Interviewer: An arginine on one helix of the target, the type IV pilus biogenesis/stability protein PilW, meets a glutamate and a tyrosine from our nanobody. Both chains are numbered sequentially, without an antibody scheme.

The target is: MTRCPRSPGLTQAPAVAVLLGTLWLAGCASQAGPFNGGEENPGDAYTQLGIAYLERGNLQRAMSSLDRALQMAPDDAEALQAMAMVYQRQGESELADETFRRALDADTDFTRARNNYAAFLYDRGRIREACDQLEQATRDTQYANRAQLFANLGQCQRELGDLDAARASLTRAQAIDPRSARSYFTLAELEHAQGNHARARNQLEGFMRLAGTSPAALLLARDIARAEGDQAAAAFYTEQLDAANGAP

The starting nanobody is: DVQLVESGGGLVHPGGSLRLSCAASGRTSGINATGWFRQAPGKDREFVAAIERRDGVTYYADSVQGRFTISRDNDKNSVYLQMNSLKPEDTAVYYCAAYRSPLTAGYAESADYWGRGTQVTVSS

Folding the sequences together gives this model.
């Protein structure tokens, strides 16, 4: 994007920073000069090609490109993370697990890979390990979608039964991004289950404002209204459920 | 071993509406989130909307919030995208994506299955 030149203080990072292996610094030739992050060597190009194929669902070409990248740079964390996801989609769970760990060993601050590894662990029922990875990932204050990391952590902690931690994580997700719809829904469920029905209703109203009404939201809204003794609201949500589920 | 088939694309005028469908077949029991991405010519694929299987929790990109609604029919293994108030900027190929984990729903790199796409064109 746009900016240049900067005051000293110099973590203008990737560009260039990097750093020094790459830097050259900070490249303020023309402003938005071409930012070729992944194209300074042939291994980087193959990594980016493999990621592009992965994003399009072409696992065979993703794997072929990433194999070439890893032959050139066996410890490239980006290529390792992408290859781990290829293995995951092929059902090679042991290879995926090992390759995710190699990626995180190569770059312990690779938050996107840490979230992807947590999702892999969660999918395989290794919930405590997934939560541990998410706790580490949420410490990255510069991660662009940090609210999602906290929402994921809260969902993970709820799965463990750690409801106080789950509430804290989901509240943090909301503080970072008030449009995080999942945080509102999950908090509504948590508050309702703990008898905090007014809080549950407030959270669920926030969810419905962001994401509209779904059968799950209408069911929860009805249950909250019943628990609050609001028979008119409960009847209203029941009618909305009937329209959503069967009236077509 | 999961197939996703999109339908419902077409040509509409600005301000019009379309409803896209994504039908899933095969071993669908392991899918826990389904979503839509779109790709305009010369652009990267961008997230549009997703819905979680368990709770019906939905996510929307900022650019479509309030105009698009994602929904699910579990009996038909189908996910729908109702697109209202369409703009020329919404012109793209729309792809269905399915996820084993909702934790990464919204990231194209993390989708486990993809459909072939359906064209949506918004033009006068």
């Amino acid at each position: 994007m746009t900016r240049c030149p900067r005051s000293p203080g110099l973590t203008q990072a990737p560009a260039v920073a990097v750093l020094l292996g790459t830097l050259w610094l900070a490249g303020c030739a023309s402003q938005a000069g071409p930012f070729n992050g992944g194209e300074e060597n042939p291994g980087d190009a193959y990594t980016q090609l493999g990621i592009a194929y992965l994003e399009r669902g072409n696992l065979q070409r993703a794997m072929s490109s990433l194999d070439r990248a890893l032959q050139m740079a066996p410890d490239d964390a980006e290529a390792l993370q992408a290859m781990a996801m290829v293995y995951q989609r092929q059902g090679e769970s042991e290879l995926a697990d090992e390759t995710f760990r190699r990626a995180l060993d190569a770059d312990t601050d690779f938050t996107r890979a840490r979230n992807n590894y947590a999702a892999f662990l969660y999918d395989r029922g290794r919930i405590r390990e997934a939560c541990d990875q998410l706790e580490q990932a949420t410490r990255d204050t510069q991660y662009a979608n940090r609210a999602q990391l906290f929402a994921n952590l809260g969902q993970c902690q709820r799965e463990l039964g750690d409801l106080d931690a789950a509430r804290a994580s989901l509240t943090r997700a909301q503080a970072i991004d008030p449009r995080s719809a999942r945080s509102y829904f999950t908090l509504a469920e948590l508050e309702h289950a703990q008898g905090n029905h007014a809080r549950a209703r407030n959270q669920l109203e926030g969810f419905m404002r962001l994401a509209g009404t779904s059968p799950a939201a209408l069911l929860l809204a009805r249950d909250i209204a019943r628990a609050e003794g609001d028979q008119a609201a409960a009847a209203f949500y029941t009618e909305q459920l009937d329209a959503a589920n069967g009236a077509p | 071993d999961v197939q996703l088939v999109e339908s419902g694309g077409g040509l509409v005028h600005p301000g019009g509406s379309l409803r896209l469908s994504c039908a899933a077949s095969g071993r669908t029991s392991g899918i826990n989130a389904t979503g839509w991405f779109r790709q305009a010519p010369g652009k990267d694929r961008e997230f549009v909307a997703a819905i979680e299987r368990r709770d019906g929790v939905t996510y929307y990109a900022d650019s479509v919030q309030g105009r698009f609604t994602i929904s699910r029919d579990n009996d038909k293994n189908s996910v729908y995208l109702q697109m209202n108030s369409l703009k020329p900027e919404d012109t793209a190929v729309y792809y269905c994506a399915a996820y084993r984990s909702p934790l990464t729903a919204g990231y194209a790199e993390s989708a486990d299955y993809w459909g072939r796409g359906t064209q949506v064109t918004v033009s006068s």

What surrounds that arginine?

Designer: It is R182, and beside it F185 faces the binder's CDR2. CDR3 runs across the target's Y122, N152, Q148 and R112, while the framework meets the target's E55 and R56. Every structure and outcome here is a computed prediction, and none is an assay measurement.

Interviewer: What does the first round, D55->L + Y107->D, do?

Designer: The pair is predicted to boost binding greatly and becomes the running best. In CDR2, D55 lay against the target's F185, near the similarly charged E189. Leucine removes that charge and touches both F185 and F207. In CDR3, Y107 hydrogen-bonded to the target's Q148, whereas aspartate rests against positive R112. Both changes look chemically suitable, but they arrive together and the pose moves, so neither earns the credit alone.

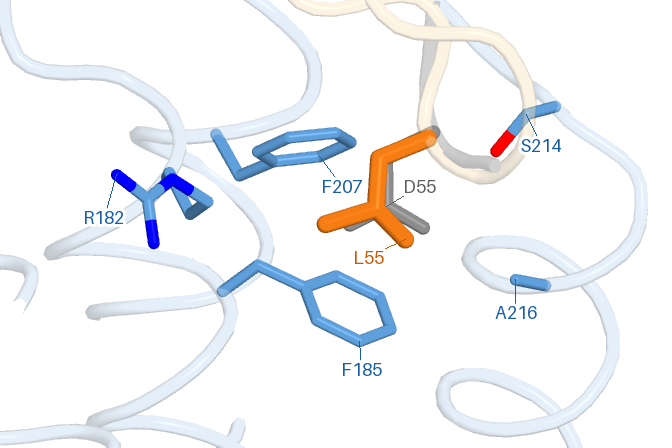
D55->L near target F185 and F207, with the old binder overlaid on the new pose, the old side chain gray, the new one orange and target residues blue. The close-ups each come from a single predicted structure, whose polar contacts are dashed; the text follows the consensus of the predictions, so the two can differ.

Interviewer: How about L55->R + S110->N?

Designer: That variant is far less likely to bind, by the model, and is dropped. L55 had the target's two phenylalanines, and S110 in CDR3 a hydrogen bond to its N116. The model cannot place the variant reliably, so there are no new contacts to interpret.

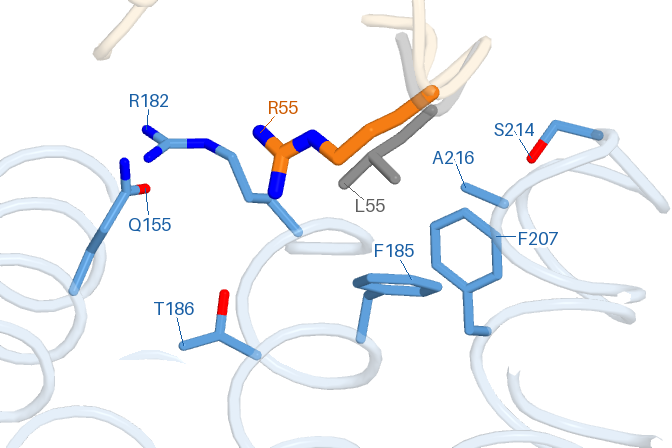
L55->R overlaid on the earlier pose, near target R182, F185 and F207.

Interviewer: And E52->S, in CDR2?

Designer: It is predicted to weaken binding sharply, so E52 stays. The glutamate forms a salt bridge with the target's R182, while serine holds no lasting contact. It probably lacks both the reach and the charge.

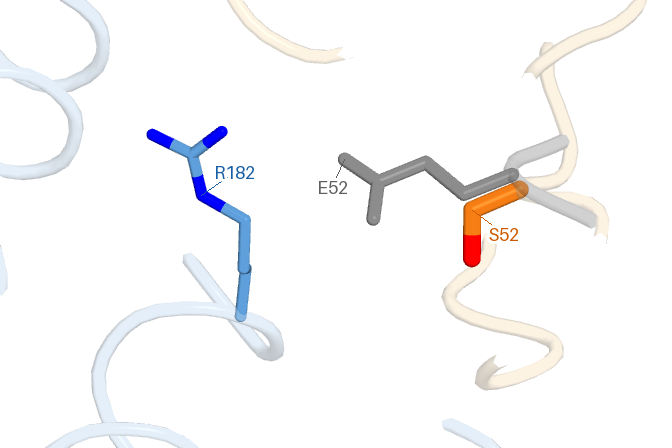
E52->S beside target R182.

Interviewer: What happens with Y59->I?

Designer: It performs about the same in silico and is not kept. This CDR2 tyrosine now only grazes the target's R182, and isoleucine finds no steady partner. The binder's E52 also loses its salt bridge, so that bridge cannot be the whole story.

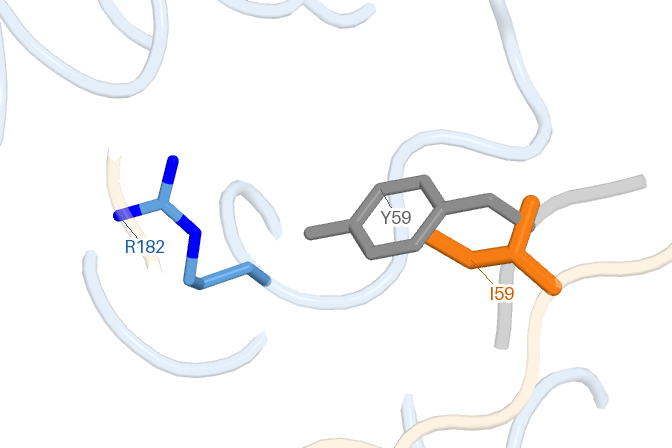
Y59->I beside target R182.

Interviewer: Does the binder's R54->Y matter?

Designer: Predicted binding is essentially unchanged, and the running best stands. This CDR2 arginine merely brushes the target's F185, E189, S214 and A216, and tyrosine settles on nothing. The position seems peripheral.

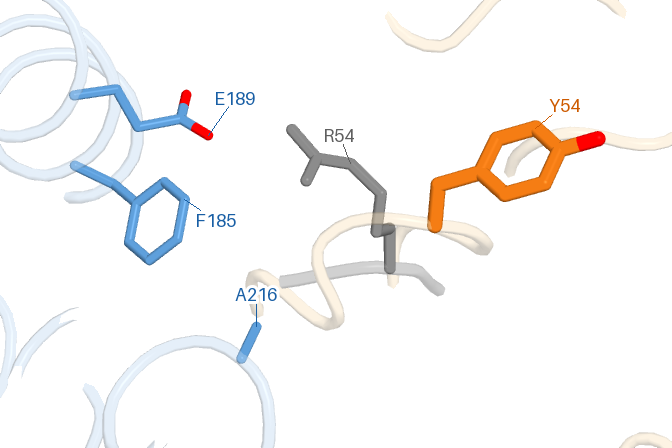
R54->Y near target F185, E189 and A216.

Interviewer: What about V57->I, in the same loop?

Designer: It underperforms in silico, so valine remains. Both side chains sit against the target's A181, R182 and F207, leaving no obvious local explanation. The extra carbon may nudge the binder, whose A105 loses a backbone hydrogen bond to the target's Q148.

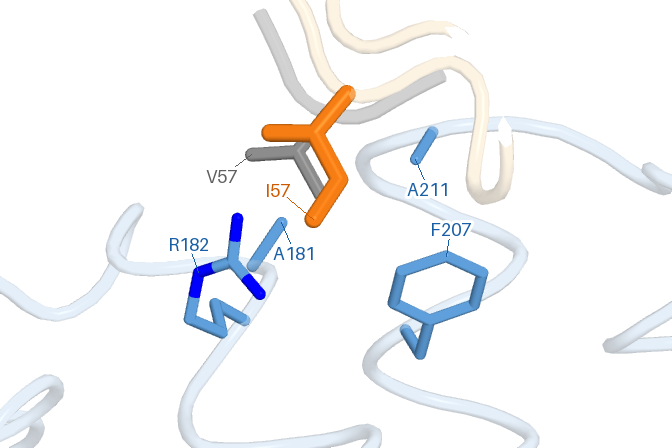
V57->I among target A181, R182 and F207.

Interviewer: Next is E52->M + S101->T.

Designer: By the model, this pair is much less likely to bind, and it is set aside. Methionine lies against the target's R182 but cannot form a salt bridge, and the binder adopts a different pose. In CDR3, serine and threonine alike only skim the target's A119. The serine variant at 52 makes the lost charge a suspect, though this round cannot isolate it.

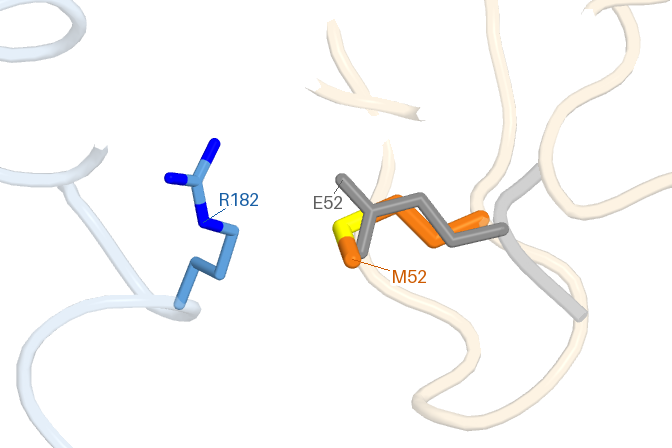
E52->M beside target R182.

Interviewer: How does V57->N fare?

Designer: It is predicted to diminish binding severely and goes no further. Asparagine stays against the target's R182 and hydrogen-bonds to its backbone, but gives up valine's contacts with A181 and F207. Together with the isoleucine result, this suggests a spot suited to a small nonpolar side chain.

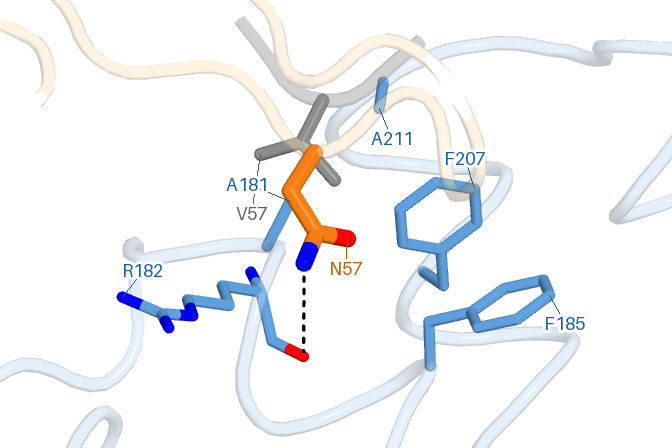
V57->N among target A181, R182 and F207.

Interviewer: And P102->V, in CDR3?

Designer: Valine outperforms proline in silico and joins the running best. Proline hardly reached the target's Q148 and R182, whereas valine nestles against R182. Arginine has a hydrocarbon stem as well as a charged tip, so nonpolar contact may help. Removing proline could also let the loop adjust.

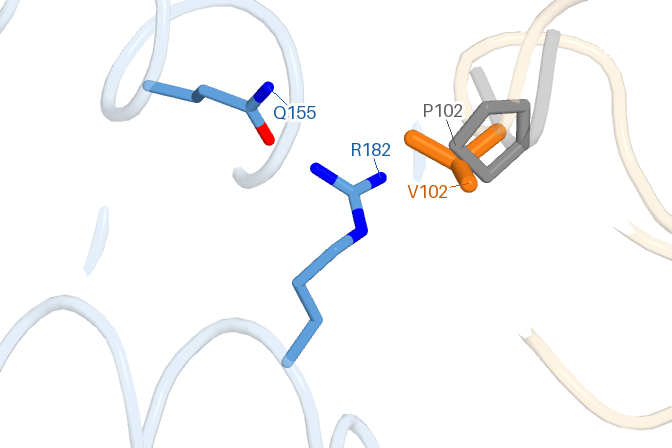
P102->V near target Q155 and R182.

Interviewer: What comes of L55->I + L103->I?

Designer: Binding is predicted to weaken, and both leucines stay. I55 keeps the target's F185 and a backbone bond to S214, but trades F207 for R182. In CDR3, I103 still lies against the target's A119, Y122 and N152, yet loses leucine's backbone bond to Q148. Branching nearer the backbone may fit poorly at either position.

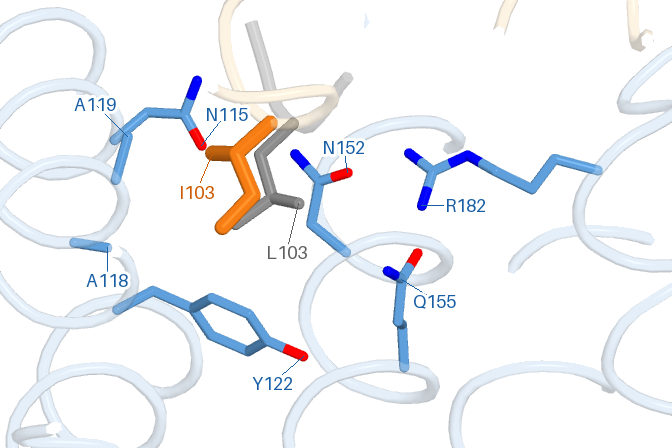
L103->I among target N115, A119, Y122 and N152.

Interviewer: And Y59->E + L103->A?

Designer: This combination underperforms the running best in silico and is discarded. Glutamate makes no stable contact where tyrosine grazed the target's R182, and the binder's E52 loses its bridge. Alanine preserves the backbone bonds to the target's N115, Q148 and N152, but not leucine's fit against A119, Y122 and N152. That lost packing is a plausible cause, though either change could contribute.

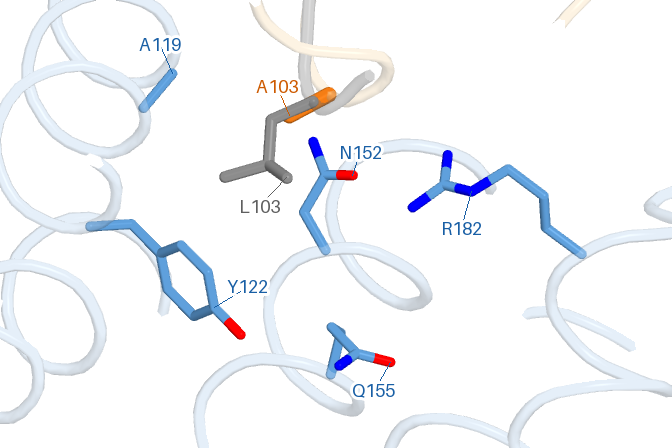
L103->A near target A119, Y122 and N152.

Interviewer: What does A105->I do in CDR3?

Designer: It is predicted to strengthen binding, giving a new running best. Both residues bond to the target's Q148 through the backbone, so local contacts do not explain the gain. The shifted pose may: the binder's D107 gains a salt bridge with the target's R112, although S110 loses its bond to the target's N116.

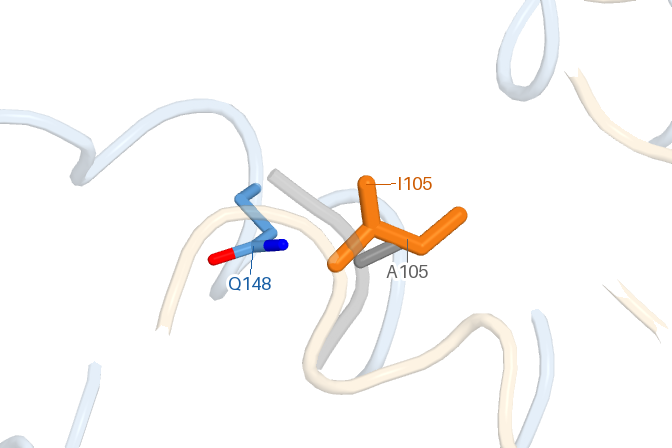
A105->I beside target Q148.

Interviewer: How does L55->R + I105->L compare?

Designer: It is less likely to bind, by the model, and is not adopted. Arginine keeps leucine's contact with the target's F185, hydrogen-bonds to T186 and pairs with E189. However, it approaches positive R158, and the binder's E52 loses its bridge. L105 retains the backbone bond to the target's Q148. New polar contacts evidently do not guarantee a better prediction.

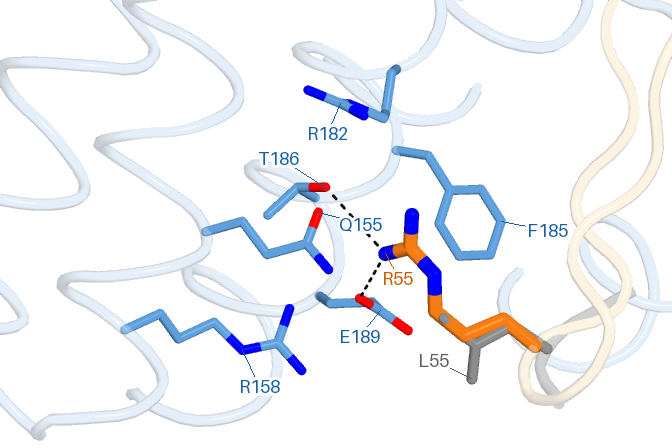
L55->R near target R158, F185, T186 and E189, with the old binder overlaid on the new pose.

Interviewer: And L55->D + I105->A?

Designer: Restoring these starting residues is predicted to diminish binding greatly, so the running best holds. Aspartate keeps the target's F185 and S214 and gains a salt bridge with R182, but again sits near negative E189. A105 keeps its backbone bond, while the binder's D107 loses its bridge to the target's R112. This fits the earlier gains without separating the two changes.

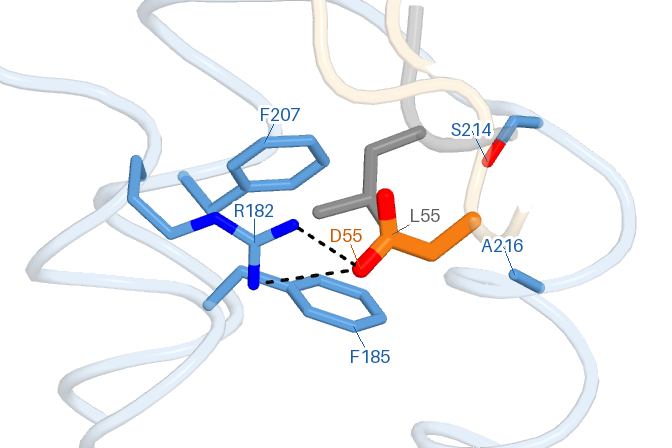
L55->D near target R182, F185 and S214.

Interviewer: Which design is best overall?

Designer: The one carrying D55->L + P102->V + A105->I + Y107->D. It far outperforms the start in silico, with a confidently modelled interface.

Its sequence is: DVQLVESGGGLVHPGGSLRLSCAASGRTSGINATGWFRQAPGKDREFVAAIERRLGVTYYADSVQGRFTISRDNDKNSVYLQMNSLKPEDTAVYYCAAYRSVLTIGDAESADYWGRGTQVTVSS

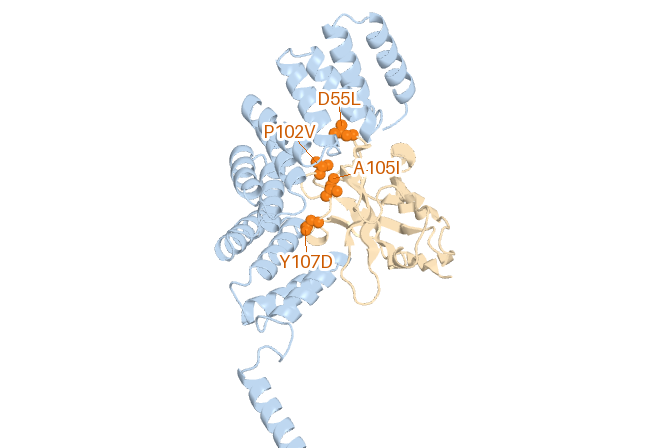
The final complex, with the target pale blue, the binder pale orange and side chains that differ from the start as orange spheres.

Interviewer: So what does this target want from a binder?

Designer: Around the target's R182, the predictions favor glutamate at binder position 52 to meet the charge and valine at 102 to lie alongside. They favor valine at 57 against the target's A181 and F207, and leucine at 55 against F185, although 55 never changes alone.

In CDR3, they favor leucine at 103 against the target's A119 and Y122, with its backbone bonded to N115, Q148 and N152, plus isoleucine at 105 and aspartate at 107 facing R112. The evidence for 103 and 107 also comes from paired changes. Binder positions 54 and 59 look more tolerant.

The predictions argue against neutralizing 52, making 57 larger or polar, and probably against charging 55 or shortening or reshaping 103.